# Minibinder design against a MarR-type helix-turn-helix domain

A lone tryptophan near the target's C-terminus marked one edge of the binding site, a largely helical, hydrophobic surface bordered by charged residues. The target was an HTH marR-type domain-containing protein from Candidatus Pelagibacteraceae, and the binder was a 65-residue minibinder with two helices. No binder was made or tested, and all structures and binding effects here are predictions.

Target: MSILLKSHASQKLKSKSNISEEFLPDKKKIDIKTFSSKVLTDLYKFSLSKNKLIRFFFSSRLHLILILEIVNAKNNENSFEYLCEKIDKQLGKRTTIQKILNDAIKIGLISKVPSKKDKRIKYFSATNEFTDAIETWILQKN

Starting binder: SEIEEIEEEFEEKILRLREEEEELIKKLREAGAPKKEIRRIRIIYFGGEYLAAMDYADALAAAEQ

Co-folded model of the target and the binder:
């Protein structure tokens, strides 16, 4: 997530490469109108997917960011409090984040797991059903 | 035009995301990272493209008002 949060955090994770740029295709010659129209059409397709996990994941900016934070989290760090602190307050209030997480659990997208350090602390983990579904979609899109 | 600028910024963002993903996956493979870690990175960058698409759609809607 931190590498995908727009603006400051996303750009800080970009490392400046010292690698020679002698082989970078000229991507700026792609037909911008056709490219843009195709991506918008694909985004619309995801909202109509038969798979409820895919539809939920893509249902809003907050859904996408929140679930990606859970996918990106390493070992036992993404508790409810952590997620509320990490998410920009203007993207979503605490109660909205709680509802999204509860709904995601209900449909089997994430699960709630007790921390090994403190069994009273719960963190979220993406289910295999979800990560399998997304990977299948990624392979089909290519 | 304003719309052309929005489309160009979106394309540049997508190209940058794909370049970053490719570079990171290359580094992870060289380090012997497990397939699960590579899968996690692919999911993150895939989601990042649709975040950019949502920003692009918002910008288009605002420009047409």
């Amino acid at each position: 997530m931190s590498i995908l949060l727009k603006s400051h955090a996303s750009q800080k994770l970009k490392s400046k490469s010292n690698i020679s740029e002698e082989f970078l295709p000229d991507k700026k010659k792609i037909d911008i109108k056709t490219f843009s129209s195709k991506v918008l059409t694909d985004l619309y397709k995801f909202s109509l997917s038969k798979n409820k996990l895919i539809r939920f994941f893509f249902s809003s900016r907050l859904h996408l960011i929140l679930i990606l934070e859970i996918v990106n989290a390493k070992n036992n760090e993404n508790s409810f409090e952590y997620l509320c602190e990490k998410i920009d307050k203007q993207l979503g209030k605490r109660t909205t984040i709680q509802k999204i997480l509860n709904d995601a659990i209900k449909i089997g997208l994430i699960s709630k797991v007790p921390s090994k350090k403190d069994k009273r602390i719960k963190y979220f983990s993406a289910t295999n059903e979800f990560t399998d579904a997304i990977e299948t979609w990624i392979l089909q899109k290519n | 035009s304003e719309i052309e600028e929005i489309e160009e910024e979106f394309e540049e963002k997508i190209l940058r995301l794909r370049e970053e993903e490719e570079e990171l996956i290359k580094k992870l493979r060289e380090a012997g990272a497990p397939k699960k870690e590579i899968r996690r990175i692919r999911i993150i960058y895939f989601g990042g493209e649709y975040l950019a698409a949502m920003d692009y759609a918002d910008a288009l809607a605002a420009a047409e008002q």

Each step applied binder replacements to the baseline, the best design up to that point.

## Step 1: serine in place of Glu11, alanine in place of Gly48

The computed result was unaltered binding, so the baseline stayed. On helix 1, Glu11 had rested against the target's Ile32, whereas serine hydrogen-bonded to the backbone of the target's Ile30 in a shifted pose. On helix 2, alanine, like glycine, only grazed the target's Leu68.

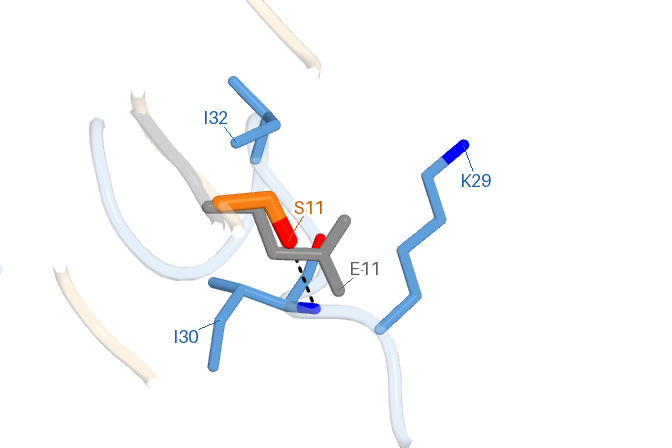
Serine (orange) in place of Glu11 (gray, old binder overlaid on the new pose), with target Lys29, Ile30 and Ile32 (blue). Here and below, any dashes link polar atoms that lie close in one sampled model; some don't hold up in repeat predictions, and the text doesn't count them.

## Step 2: valine in place of Leu15, phenylalanine in place of Arg40, methionine in place of Leu51

These replacements lowered predicted affinity and were dropped. Phenylalanine kept Arg40's contact with the target's Val71 but could not reproduce its hydrogen bonds to the target's Asn72. Methionine covered the target's Leu64 and Ile65 as leucine had, and position 15 remained marginal.

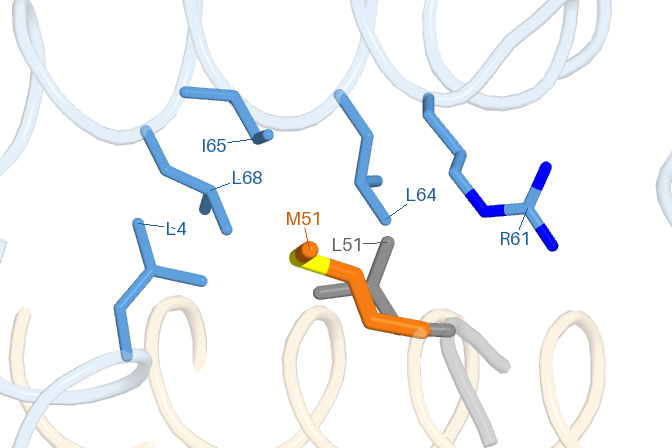
Methionine in place of Leu51, with target Leu64, Ile65 and Leu68.

## Step 3: valine in place of Ala53, phenylalanine in place of Met54

This pair yielded a tighter binder in the model and became the baseline. Alanine had reached the target's Val39; the larger valine also reached its Phe35, plausibly filling hydrophobic space. Phenylalanine stayed against the target's Arg61 but gave up methionine's contacts with its Leu43 and Leu64. Neither replacement was tried alone.

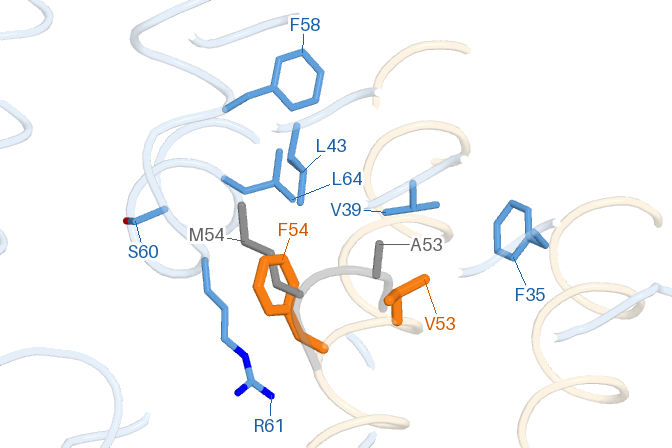
Phenylalanine in place of Met54 and valine in place of Ala53, with target Phe35, Val39 and Arg61.

## Step 4: glutamine in place of Glu7, lysine in place of Leu51

Much weaker binding was computed, and the pair was discarded. Glutamine still lay against the target's Ile32. Lysine lost leucine's hold on the target's Leu64 and Ile65, and the pose moved, probably because a charged group suits that nonpolar patch poorly.

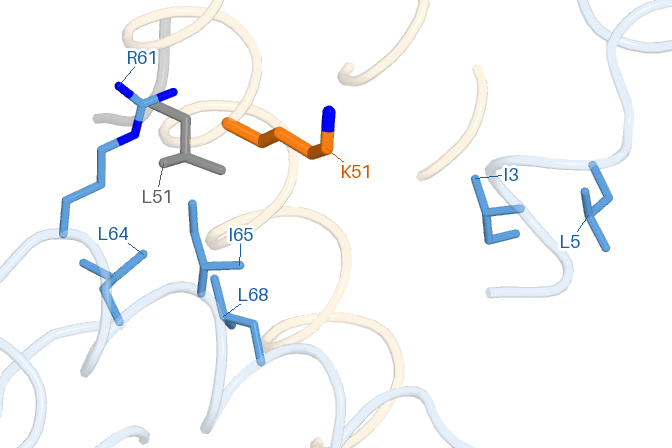
Lysine in place of Leu51, with target Leu64, Ile65 and Leu68.

## Step 5: lysine in place of Arg18, tryptophan in place of Tyr45, serine in place of Asp58

Predicted affinity fell far below the baseline, which was retained. Lysine gained packing against the target's Phe35, and tryptophan against its Ile3. Serine, however, could not maintain Asp58's salt bridge to the target's Arg61, a loss that may have outweighed those gains.

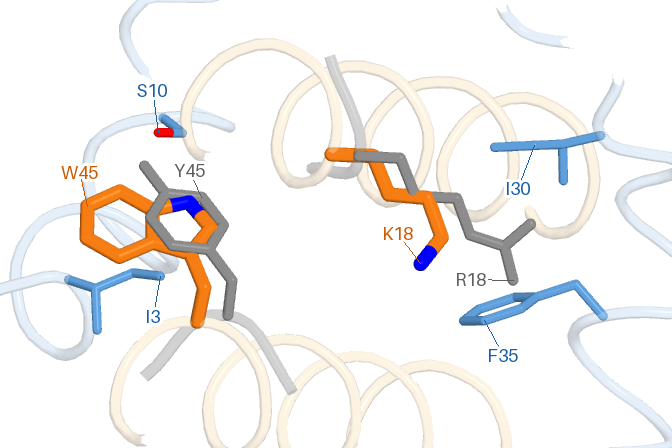
Tryptophan in place of Tyr45 and lysine in place of Arg18, with target Ile3 and Phe35.

## Step 6: tyrosine in place of Phe46, glutamate in place of Gly47, threonine in place of Tyr56

The set gave a far looser predicted binder and was dropped. No reliable pose emerged, leaving only the old contacts as clues. The binder's Phe46 had nestled against the target's Phe58, Trp137 and Ile138, while Tyr56 was peripheral. Gly47 had lain near the target's Leu64 and Leu68, where glutamate might have introduced both crowding and buried charge.

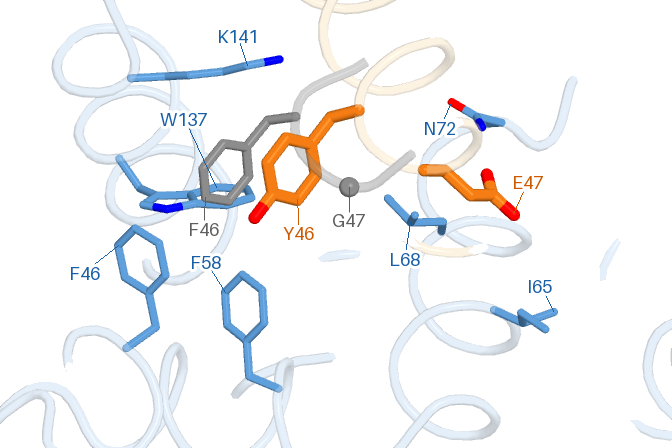
Tyrosine in place of Phe46 and glutamate in place of Gly47, with target Phe58, Leu68 and Trp137.

## Step 7: lysine in place of Glu7, methionine in place of Phe10, lysine in place of Arg40

Computed binding was essentially unchanged, and the baseline stood. Positions 7 and 10 still touched the target's Ile32, though methionine missed its Phe35. Lys40 kept the target's Val71 but lost the hydrogen bonds to its Asn72, suggesting that their loss alone did not explain step 2. It also avoided arginine's unfavorable approach to the target's Lys74, which may have compensated.

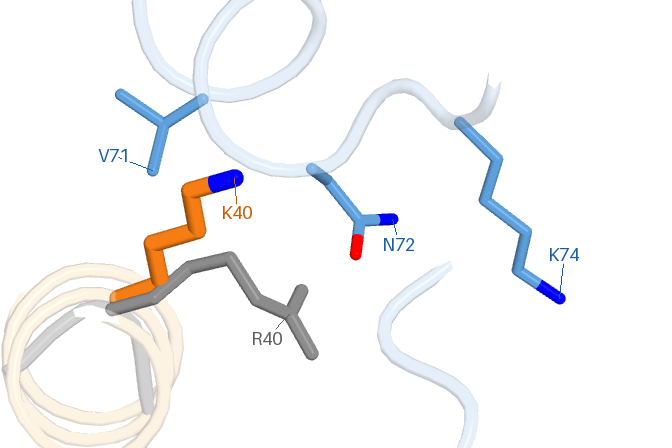
Lysine in place of Arg40, with target Val71, Asn72 and Lys74.

## Step 8: methionine in place of Lys27, arginine in place of Val53

This pair sharply lowered predicted affinity and was set aside. Position 27 had no lasting target contact either way. Arginine kept valine's partners, the target's Phe35 and Val39, and added a salt bridge to its Asp42. Yet the pose shifted and the binder's Arg40 lost contacts, so the long side chain may have fitted only by displacing the helix.

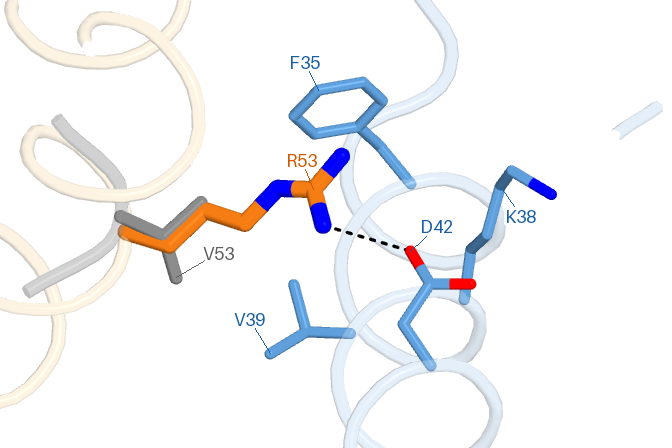
Arginine in place of Val53, with target Phe35, Val39 and Asp42.

## Step 9: tryptophan in place of Glu49, tryptophan in place of Leu51, serine in place of Tyr56

The modelled binder was much looser, had no dependable pose and was not kept. Glu49 had leaned on the target's Phe35, and Leu51 on its Leu64 and Ile65; bulky indole rings may not have fitted there. Tyr56 had made only glancing contact, although the pose also vanished when it was shortened in step 6.

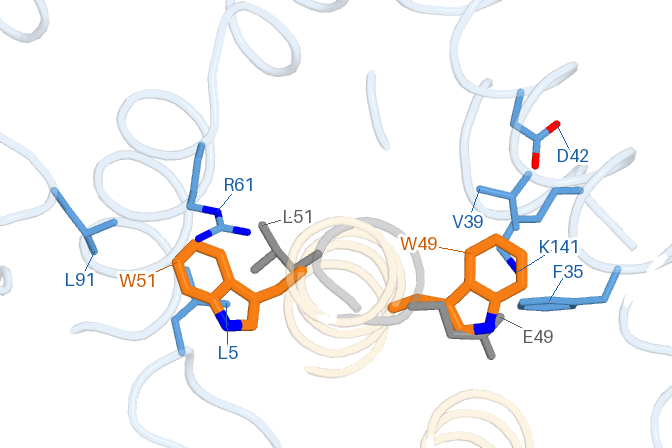
Tryptophan in place of both Leu51 and Glu49, with target Phe35, Val39 and Arg61.

## Step 10: tyrosine in place of Phe10, alanine in place of Ile14, isoleucine in place of Leu51

Binding was computed to be about the same, leaving the baseline in place. Isoleucine, matching leucine in size and hydrophobicity, preserved the packing on the target's Leu64 and Ile65. Tyrosine and alanine both let go of the target's Phe35 while keeping its Ile32 and Ile30, respectively, so this part of helix 1 appeared tolerant.

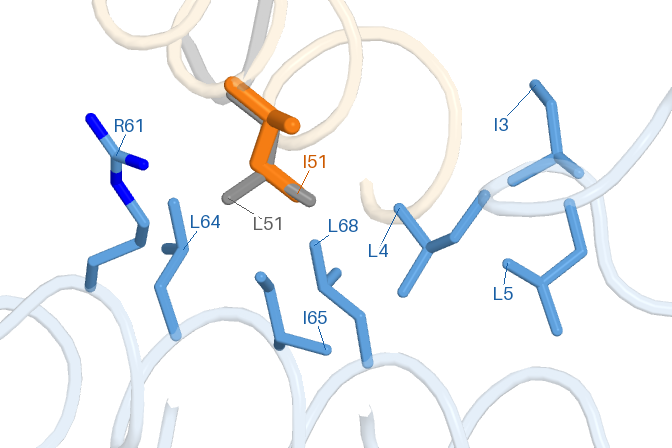
Isoleucine in place of Leu51, with target Leu64, Ile65 and Leu68.

## Step 11: leucine in place of Glu11, leucine in place of Lys13, lysine in place of Tyr50

Predicted affinity dropped, and these were not carried forward. Both leucines found new packing in a shifted pose, though Leu11 gave up a hydrogen bond to the target's Ile30 backbone. Tyr50 had spanned the target's Val39, Leu43, Phe46 and Phe58 and hydrogen-bonded to its Asp42. Lysine retained only the phenylalanines, a likely source of the decline.

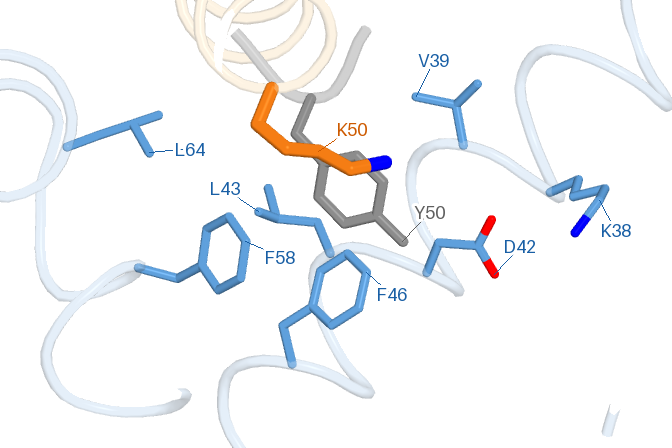
Lysine in place of Tyr50, with target Asp42, Leu43, Phe46 and Phe58.

## Step 12: valine in place of Lys36, methionine in place of Ile43, leucine in place of Glu49

This set yielded a much looser binder in the prediction and was discarded. Methionine kept the target's Val71 and Ile134 but exchanged its Thr131 for Phe130. Position 36 was marginal, and leucine still met the target's Phe35. These modest changes hardly explained the drop, but the binder's Arg39 and Arg42 also lost their salt bridges to the target's Glu135.

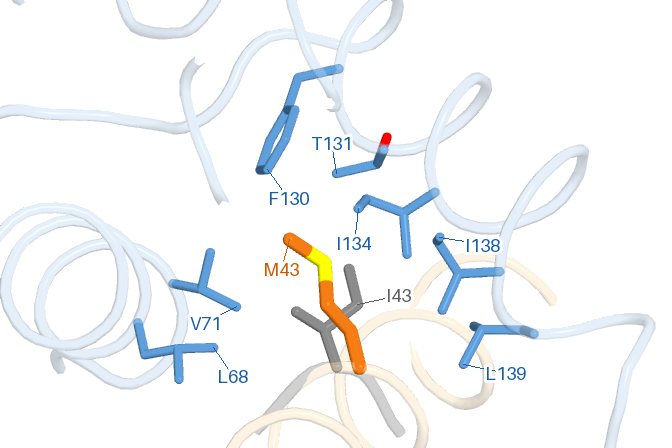
Methionine in place of Ile43, with target Val71, Phe130, Thr131 and Ile134.

## Step 13: asparagine in place of Arg39, leucine in place of Gly47, isoleucine in place of Asp55

Far weaker binding was computed, with no trustworthy pose, and the baseline held. The neutral replacements removed the charges behind Arg39's salt bridges to the target's Asp132 and Glu135, and Asp55's to its Arg61. Enlarging Gly47 may again have caused crowding, but the effects could not be separated.

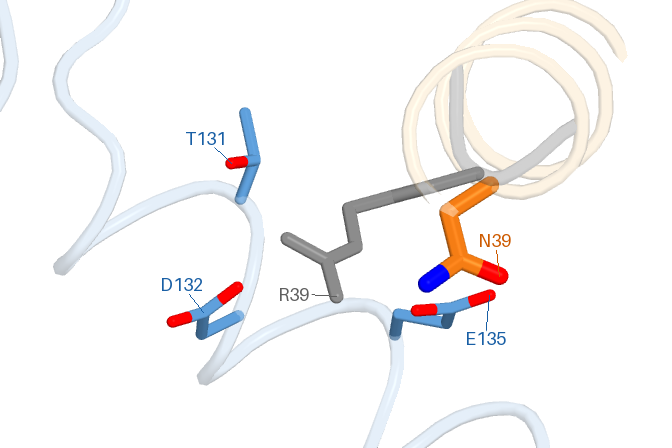
Asparagine in place of Arg39, overlaid on the earlier pose, with target Thr131, Asp132 and Glu135.

## Step 14: aspartate in place of Glu11, histidine in place of Leu15, valine in place of Ile44

These lowered modelled affinity and were dropped. Aspartate kept the hydrogen bond to the target's Ile30 backbone but left its Ile32, and histidine traded packing on the target's Lys28 for a bond to that residue's backbone. The shorter valine touched the target's Ile3 but no longer its Val71. Reduced hydrophobic packing was a possible cause.

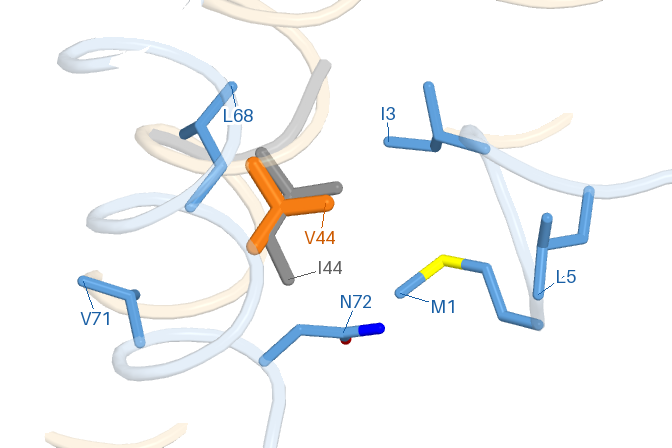
Valine in place of Ile44, with target Ile3, Val71 and Asn72.

## Step 15: arginine in place of Lys13, lysine in place of Phe46, tyrosine in place of Ala57

The set yielded a far tighter predicted binder and became the baseline. Phenylalanine had packed against the target's Phe58, Trp137 and Ile138. In a shifted pose, lysine lay along that tryptophan and hydrogen-bonded to the target backbone at Trp137 and Gln140, where carbonyls at the helix end would suit a positive charge.

Ala57 had made no stable contact, whereas tyrosine reached the target's Ser36 and Leu40 and hydrogen-bonded to the serine. Arg13 only brushed the target's Lys6, easing a like-charge encounter. Any of these could have contributed.

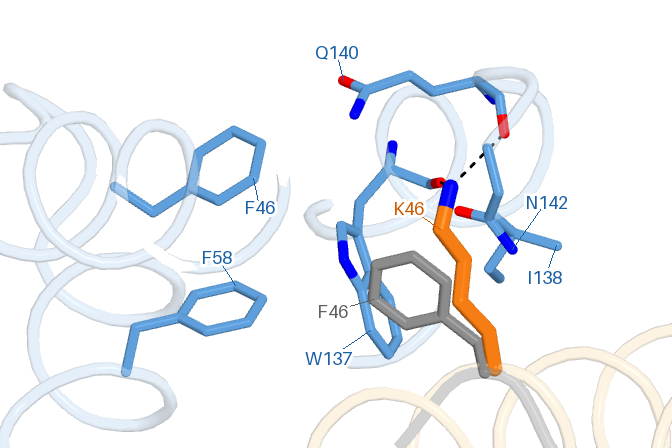
Lysine in place of Phe46, with target Phe58, Trp137, Ile138 and Gln140.

## Step 16: aspartate in place of Glu7, phenylalanine in place of Lys46

Computed binding weakened, so the baseline kept its lysine. Phenylalanine recovered its earlier hydrophobic contacts but forfeited the backbone hydrogen bonds to the target's Trp137 and Gln140. Aspartate still touched the target's Ile32, which pointed to position 46 as the likelier cause without isolating it.

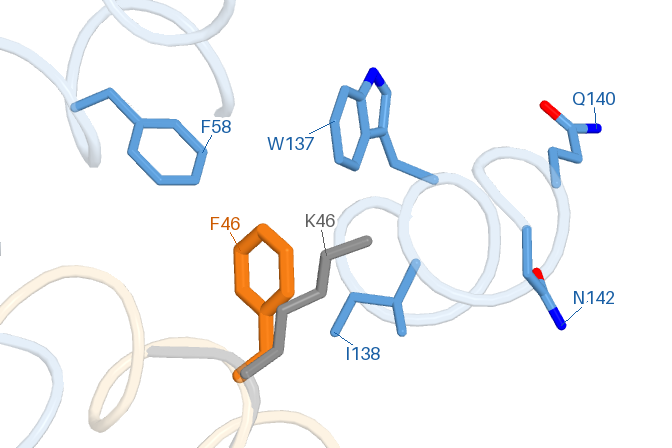
Phenylalanine in place of Lys46, with target Phe58, Trp137, Ile138 and Gln140.

## Step 17: tyrosine in place of Phe10, alanine in place of Arg42

Predicted affinity stayed at baseline, and the pair was not adopted. Tyrosine kept the target's Ile32 but lost its Phe35 and Ser36. Alanine still touched the target's Ile138, suggesting that arginine's length and charge added little in this pose.

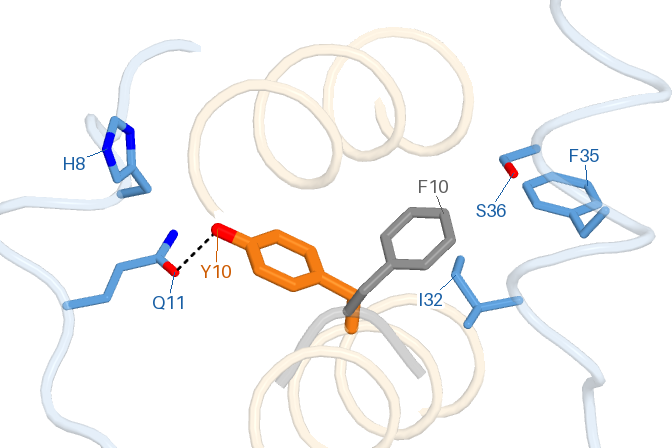
Tyrosine in place of Phe10, with target Ile32, Phe35 and Ser36.

## The final design and the target's preferences

The best design came from step 15 and was predicted to bind far more tightly than the start. It carried Arg13, Lys46, Val53, Phe54 and Tyr57.

Final binder: SEIEEIEEEFEERILRLREEEEELIKKLREAGAPKKEIRRIRIIYKGGEYLAVFDYYDALAAAEQ

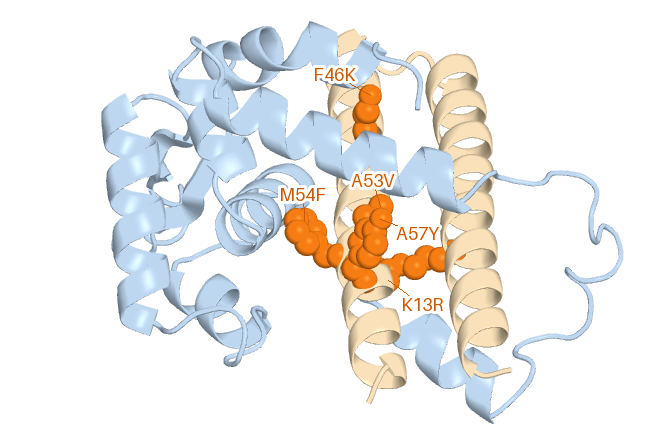
The final complex, with the target pale blue, the binder pale orange and side chains changed from the start as orange spheres.

Binder helix 2 carried most of the interface. The predictions favored medium aliphatic side chains at its positions 43, 44, 51 and 53, facing the target's Val71, Leu64, Ile65, Phe35 and Val39, and aromatic ones at 50, 54 and 57. Around that core they favored lysine at 46 beside the target's Trp137, arginine at 39 opposite its Asp132 and Glu135, and aspartates at 55 and 58 opposite its Arg61. Binder positions 7, 10, 14 and 42 appeared more forgiving.

The predictions disfavored designs with a charge at binder positions 50, 51 or 53, tryptophans at 49 and 51, a larger residue in place of Gly47, or neutral residues at 39, 55 or 58. Because every step combined replacements, each of these preferences remained an inference.